User: The target is a MORN repeat variant from Flavobacterium, and the starting design is an 85-residue minibinder.

Target: MKHLKIIILLLYSILSNGQENYSELKNQLSEIENYTKFIDSTSKEHKEGIAEGPIIYKNLFRKNGGWDAYYLSDNGNNPLRIKYSQTGFKTVETYKLYYKNSKLIYAEFVEEYLNKKSKTNQTRFYFQNGNLINQTNIETSNLDLNELLREEKRIKEYYYKK

Starting design: MIEVIEKWPLDPREGATAFRLKPPNKKYREVPSLVVIAKKRGELYQVEVYVRRKLPNGAYRKKRVRWRDLPEDVKEAIIELVKKL

Backbone model:
Amino acid sequence: MKHLKIIILLLYSILSNGQENYSELKNQLSEIENYTKFIDSTSKEHKEGIAEGPIIYKNLFRKNGGWDAYYLSDNGNNPLRIKYSQTGFKTVETYKLYYKNSKLIYAEFVEEYLNKKSKTNQTRFYFQNGNLINQTNIETSNLDLNELLREEKRIKEYYYKK
Amino acid sequence: MIEVIEKWPLDPREGATAFRLKPPNKKYREVPSLVVIAKKRGELYQVEVYVRRKLPNGAYRKKRVRWRDLPEDVKEAIIELVKKL
């Protein structure tokens, strides 16, 4: 029964690799979350810039909305955190973007419906070395990765690109 | 009425249109050239405004402008232009 022992060892190796990969992911997510909390707790030690502009609706009778953004920067004028909010058609939409070494590591997207506060949709994105390693709310998210990255680039470049 | 000097599609895939504006009135000639970027998202536009200045060396620089700092007649003109897109 030498082949059975080999099969059992191979199955055990597969299971051990799966458990190790899950534990590594959990550690990566925890490190990202701890970093975001650290940035928040030390934000008063950094320069925070403000930008704003209008949201203009095609409906001629609808009053203009707005967008605003807060740009938390390190001493080298590199992004640490960006908080961007805008009025949508039926929502208020908020992005929270966190950076380490000038690379996006965490993004949070929140939709609050104007007519119903209990109807809030939140999606979280976690990155390592520019790659998405985790995303929450995949089934009900109204924002996919490609759209997030386009919006992140737009929001960041408004302030940091000369 | 505000004078539109230039209009161009900045990025058709993102629905972005740019306008370069000057005020049509002598009272508003002190307002530097404005660049307005309107990005379409369904039934709304996200709008960014810059002032464009010519530097002593002949180069152009764009500087962000806060919406609240614009004169009301300029804001109204920009809104009218964007709603016609």

How does the binder sit?

Reply: The structures and binding outcomes here all come from computation, not measurement. The binder's fourth strand runs along a target strand, with Tyr45 and Val47 making backbone hydrogen bonds to target Ile56 and Pro54. The binder's helix also covers that isoleucine, using Ile79, Val82 and Lys83.

Along a target helix, binder Arg41 pairs with Glu151, binder Gln46 and Glu48 engage Arg154, and binder Arg64 rests on Tyr158 and Tyr159. In a binder loop, Trp67 and Arg68 meet target Glu52.

User: What does L44R+Y45L+V49L do?

Reply: It underperforms in silico, so the starting design remains the reference. On the fourth strand, Arg44 gains a salt bridge to target Glu93 but loses leucine's contact with target Gly88. Leu45 preserves the strand pairing, and Leu49 adds a backbone hydrogen bond to target Tyr158. However, binder Glu43 lets go of target Lys58 and Phe89, which may outweigh those gains.

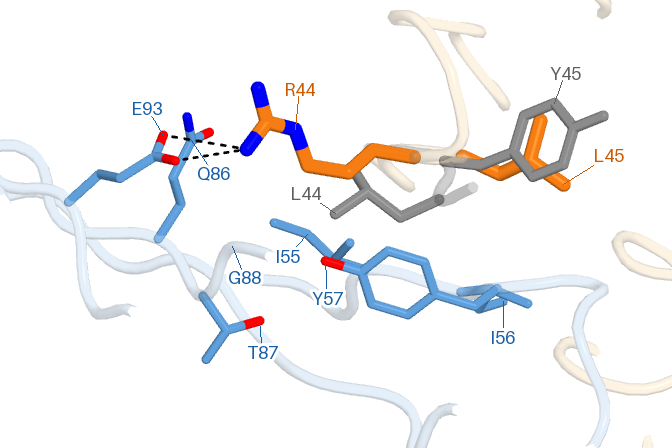
L44R and Y45L beside target Ile55, Ile56, Tyr57 and Glu93, with old side chains gray, new ones orange and target residues blue. In every panel, a dashed line is a polar contact in that particular model; the text counts only contacts that most of the models share.

User: What about R41K?

Reply: Computed binding goes up, and this variant becomes the reference. On the third strand, arginine formed a salt bridge with target Glu151, whereas lysine bridges both Glu151 and Glu93. Binder Lys39 also picks up target Glu151. Since the substitution comes alone, it earns the credit, perhaps because lysine's compact charged tip fits better among these carboxylates.

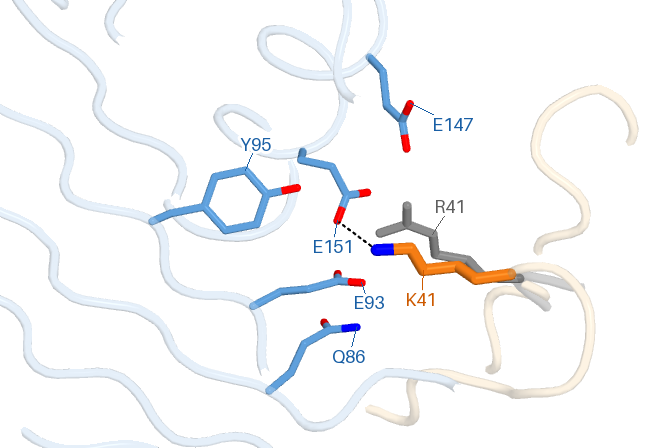
R41K with target Glu93, Glu147 and Glu151.

User: How does E43D+E48S+R64P+K84G fare?

Reply: It outperforms the reference in silico, and all four substitutions carry forward. Asp43 keeps the loop's contacts with target Lys58 and Phe89. Ser48 gives up the salt bridge to target Arg154 but stays against Tyr158. On the fifth strand, Pro64 lies on target Tyr158 and Tyr159 without arginine's hydrogen bond, while helix position 84 remains off the interface.

A proline ring can sit well against aromatic rings, but the contacts do not clearly explain the gain.

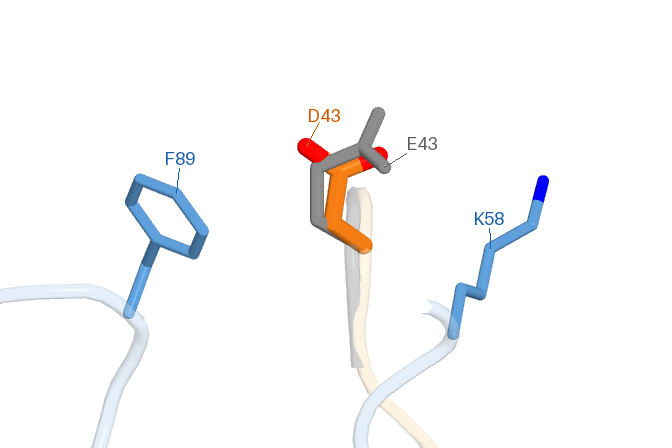
E43D next to target Lys58 and Phe89.

User: And Y60H+P64Q+R68H?

Reply: Computed binding goes down sharply, so the reference stands. Gln64 touches target Tyr158 but loses proline's contact with Tyr159. His68 replaces the salt bridge to target Glu52 with a hydrogen bond, and position 60 loses a glancing contact with target Lys162. Reduced packing and a mostly neutral histidine facing an acid could both contribute.

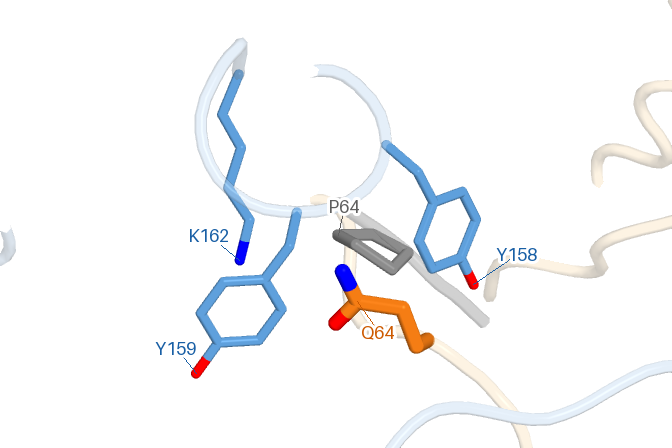
P64Q near target Tyr158 and Tyr159.

User: What happens with S33D+K39E+K63E?

Reply: Computed binding is about level, and the reference is kept. Binder Lys39 paired with target Glu151 while sitting near the positive Arg154. Glu39 reverses this, pairing with the arginine while sitting near the glutamate, so either charge seems to bring both attraction and repulsion. Positions 33 and 63 have no lasting contact before or after.

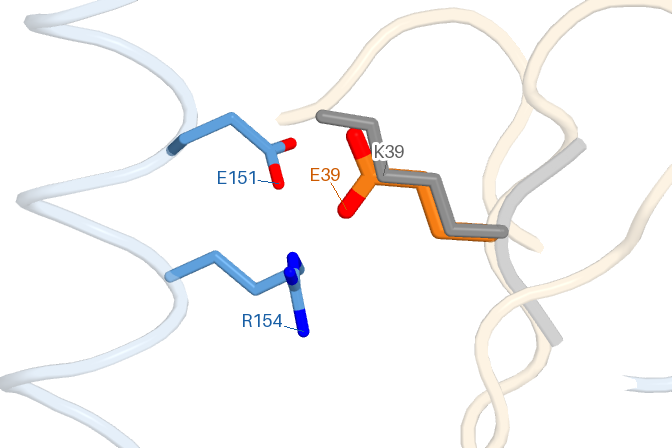
K39E with target Glu151 and Arg154.

User: How about K41I+D43E+Q46L?

Reply: This variant underperforms in silico and is set aside. Ile41 cannot make lysine's salt bridge to target Glu93, and Glu43 loses the backbone bond to target Lys58. Leu46 still lies against target Trp67 and Arg154, but lacks glutamine's hydrogen bonds to target Tyr84 and Arg154. Hydrocarbon side chains appear poorly matched to this polar patch.

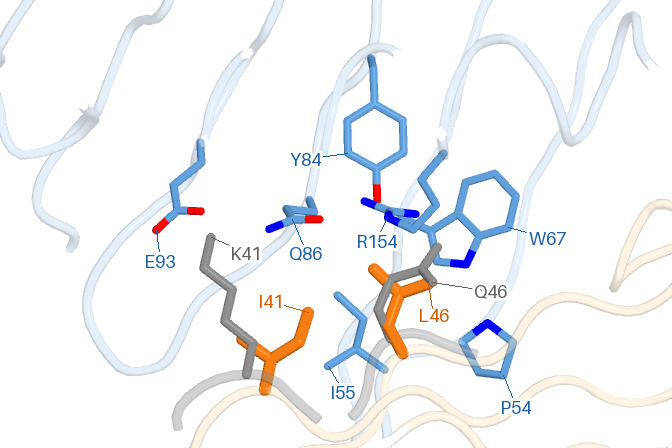
Q46L and K41I among target Trp67, Tyr84, Glu93 and Arg154.

User: What comes of D43E+R66Y+V82A?

Reply: It underperforms by a wide margin in silico, leaving the reference unchanged. In the loop, Tyr66 still touches target Glu52 but forfeits arginine's salt bridge. On the helix, the smaller Ala82 hardly reaches target Ile56. Glu43 retains its backbone bond but leaves target Phe89. Any of these losses could matter.

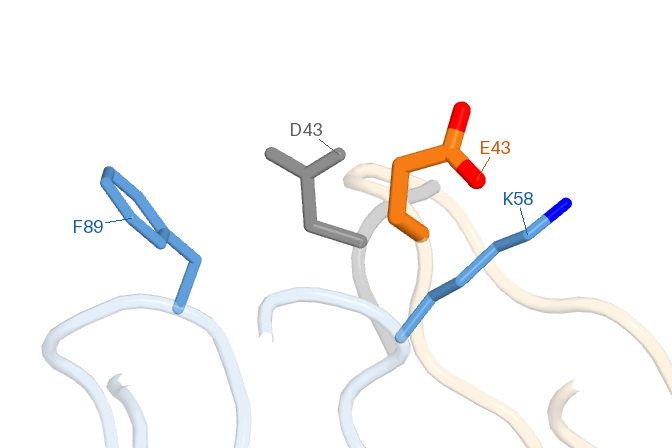
D43E beside target Lys58 and Phe89.

User: And E14M+Y45F+V47L+V82H?

Reply: Computed binding goes down steeply, and nothing is carried forward. The variant has no reliable predicted placement, so its contacts are unknown. In the reference, loop residue Glu14 pairs with target Arg150, Tyr45 and Val47 make the strand pairing, and Val47 and Val82 both press on target Ile56. Larger residues might crowd that spot, but this is conjecture.

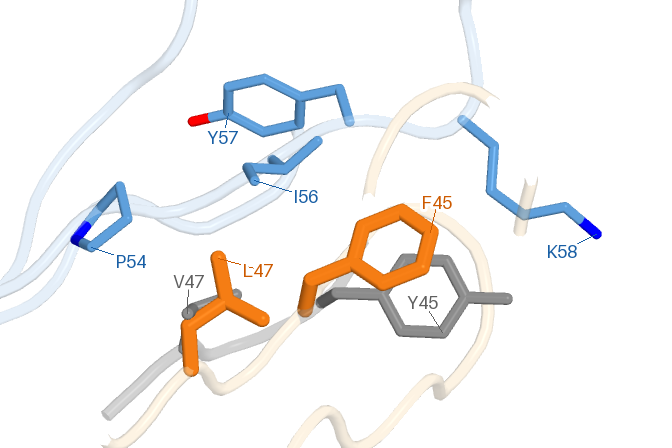
V47L and Y45F overlaid on the reference's pose, near target Pro54, Ile56 and Lys58.

User: What does K40E+S48K+K62R+R68Y give?

Reply: A large drop in computed binding, so the reference holds. Glu40 turns a likely repulsion from target Lys58 into a salt bridge. Against that, Lys48 brings positive charge near target Arg154, Arg62 loses contact with target Lys161 and Lys162, and Tyr68 cannot pair its predecessor's charge with target Glu52. The new attraction apparently fails to compensate.

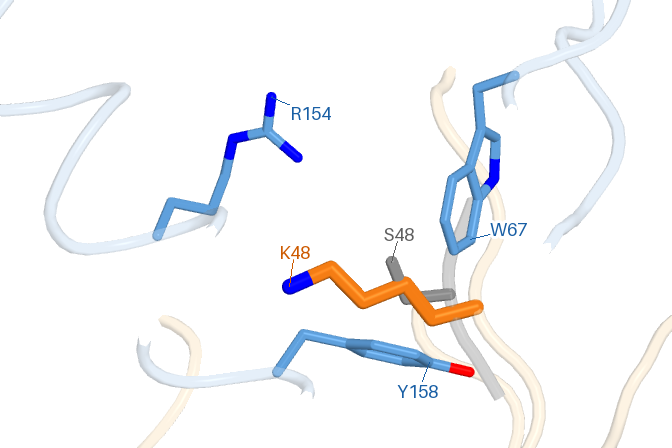
S48K with target Trp67, Arg154 and Tyr158.

User: How does Y45G+V47S+R66A+R68Q compare?

Reply: It heavily underperforms in silico and is dropped. No dependable bound arrangement emerges, so only the old contacts offer clues. Glycine may loosen the pairing strand, serine lacks valine's nonpolar surface for target Pro54 and Ile56, and both arginines that paired with target Glu52 are gone.

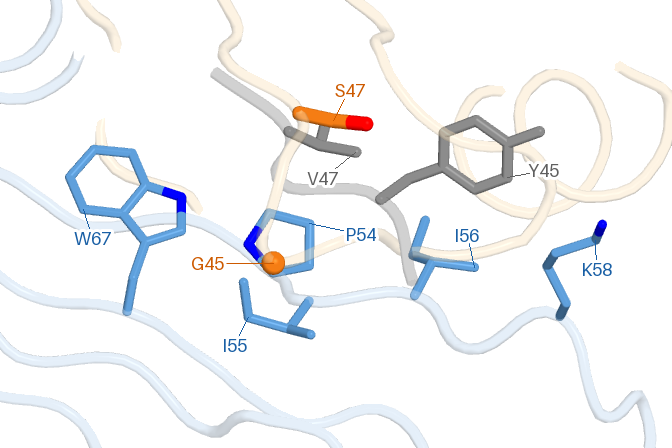
V47S and Y45G superimposed on the reference's pose, beside target Pro54, Ile56 and Trp67.

User: What about M1G+A16V+R61D?

Reply: Computed binding goes up, making this the new reference. None of the new residues holds a stable contact, and the old Arg61, on the fifth strand, only grazed target Lys162. Removing positive charge there may help. Elsewhere, binder Lys41 gains a salt bridge to target Glu147 and binder Arg66 reaches target Ile50, but the contacts leave the cause uncertain.

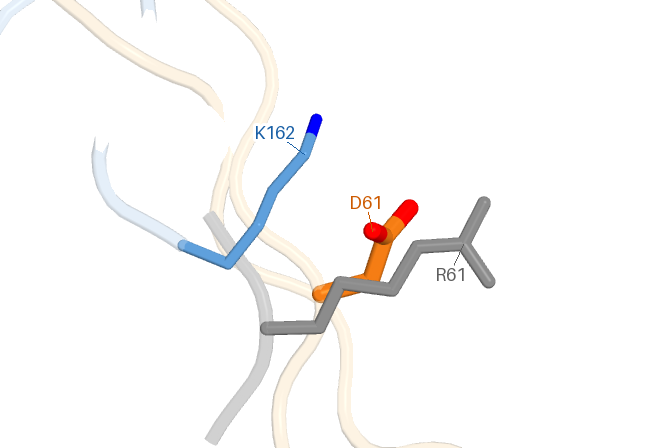
R61D near target Lys162.

User: And I79M?

Reply: It performs about the same in silico, so Ile79 stays. Either side chain reaches from the helix onto target Ile56, suggesting that this position tolerates some variation in hydrophobic shape.

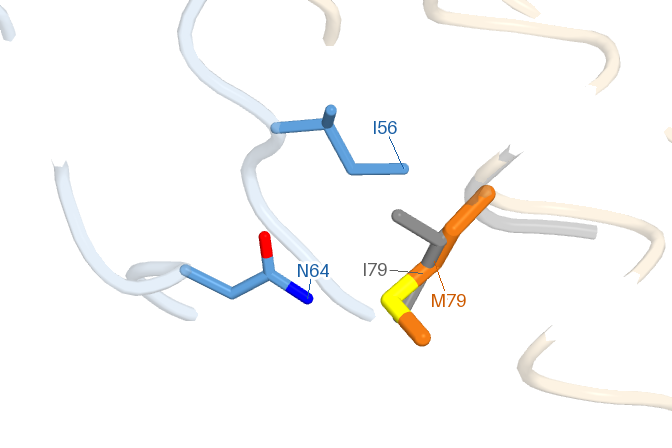
I79M with target Ile56 and Asn64.

User: What happens with D43E+L44Y+Q46F?

Reply: Computed binding goes down a long way, and the reference is retained. Phe46 still touches target Ile55 but cannot reproduce glutamine's hydrogen bonds to target Gln86, Glu151 and Arg154. Tyr44 loses leucine's contact with target Gly88, while Glu43 keeps its backbone bond. Binder Trp67 and Arg68 also lose backbone bonds to target Glu52, so the bulky rings may disturb the fit farther along.

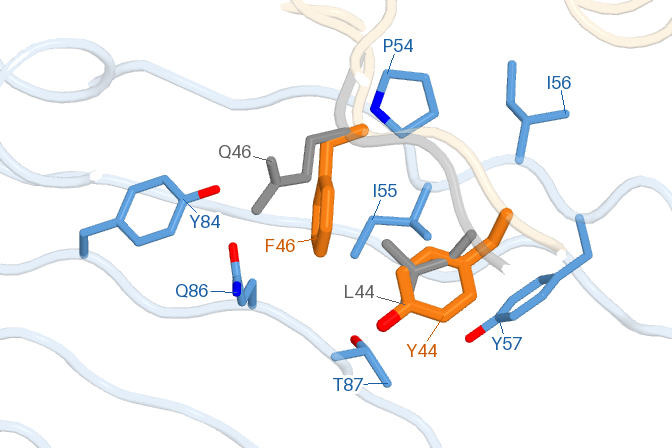
Q46F and L44Y beside target Ile55, Tyr57 and Gln86.

User: How does K41E+Q46K+S48N+L55I fare?

Reply: The variant underperforms in silico and is not adopted. Glu41 loses lysine's salt bridges to target Glu93 and Glu147 and sits near the negative Glu151. Lys46 pairs with that same glutamate, but puts positive charge beside target Arg154. Asn48 stays on target Tyr158, and position 55 remains out of contact, so the charge mismatches are the likelier explanation.

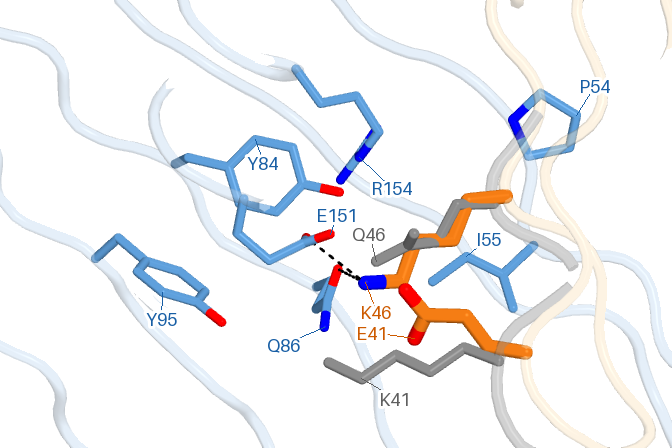
Q46K and K41E among target Gln86, Glu151 and Arg154.

User: What about Q46K+V47T+R68K+L85Y?

Reply: Computed binding goes down, so the reference stays. Lys46 again exchanges glutamine's hydrogen bonding for attraction to target Glu151 and likely repulsion from Arg154. Thr47 preserves valine's contacts, though it is more polar. Lys68 touches target Glu52 without the salt bridge or backbone bond, and the terminal Tyr85 loses a faint contact with target Lys58. Positive charge alone may be insufficient at position 68.

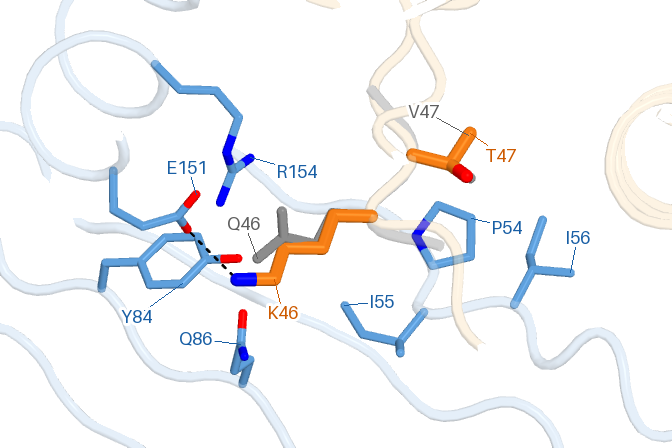
Q46K and V47T with target Pro54, Ile56, Glu151 and Arg154.

User: Which design is best overall?

Reply: The current reference, which combines R41K, E43D+E48S+R64P+K84G and M1G+A16V+R61D. It far outperforms the starting design in silico, and its interface is predicted with confidence.

Final design: GIEVIEKWPLDPREGVTAFRLKPPNKKYREVPSLVVIAKKKGDLYQVSVYVRRKLPNGAYDKKPVRWRDLPEDVKEAIIELVKGL

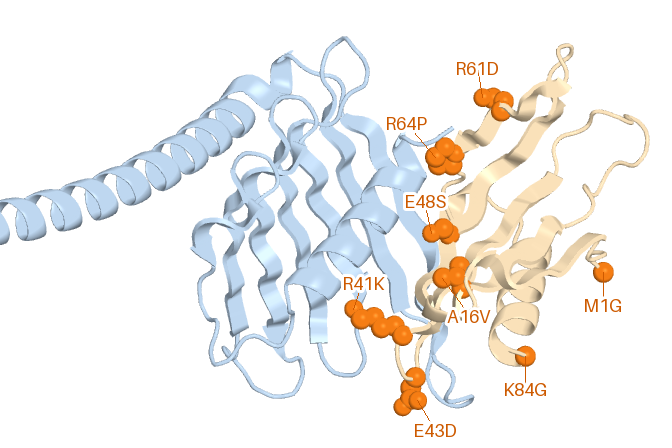
The final complex, with the target pale blue, the binder pale orange and side chains that differ from the start as orange spheres.

User: What does this target want from a binder?

Reply: The predictions favor backbone pairing from binder positions 43, 45 and 47 to target Lys58, Ile56 and Pro54, with modest hydrophobic side chains around it. Binder Leu44 covers target Ile55 and Tyr57, while Val47, Val82 and either isoleucine or methionine at 79 cover target Ile56. Small residues such as binder Ser48 and Pro64 appear to suit target Tyr158.

At the polar sites, they favor lysine at binder position 41 for the target's glutamate cluster, neutral hydrogen-bonding glutamine at 46 between opposite charges, and arginines at 66 and 68, flanking binder Trp67, for target Glu52. Aspartate at 43 accompanies better results than glutamate.

They disfavor variants that put hydrophobic residues at 41 or 46, an acid at 41, or lysine at 46 or 48 beside target Arg154, and those that replace the arginines at 66 or 68. Only the benefit of Lys41 and the tolerance of Met79 are isolated; the other preferences are inferred from grouped substitutions.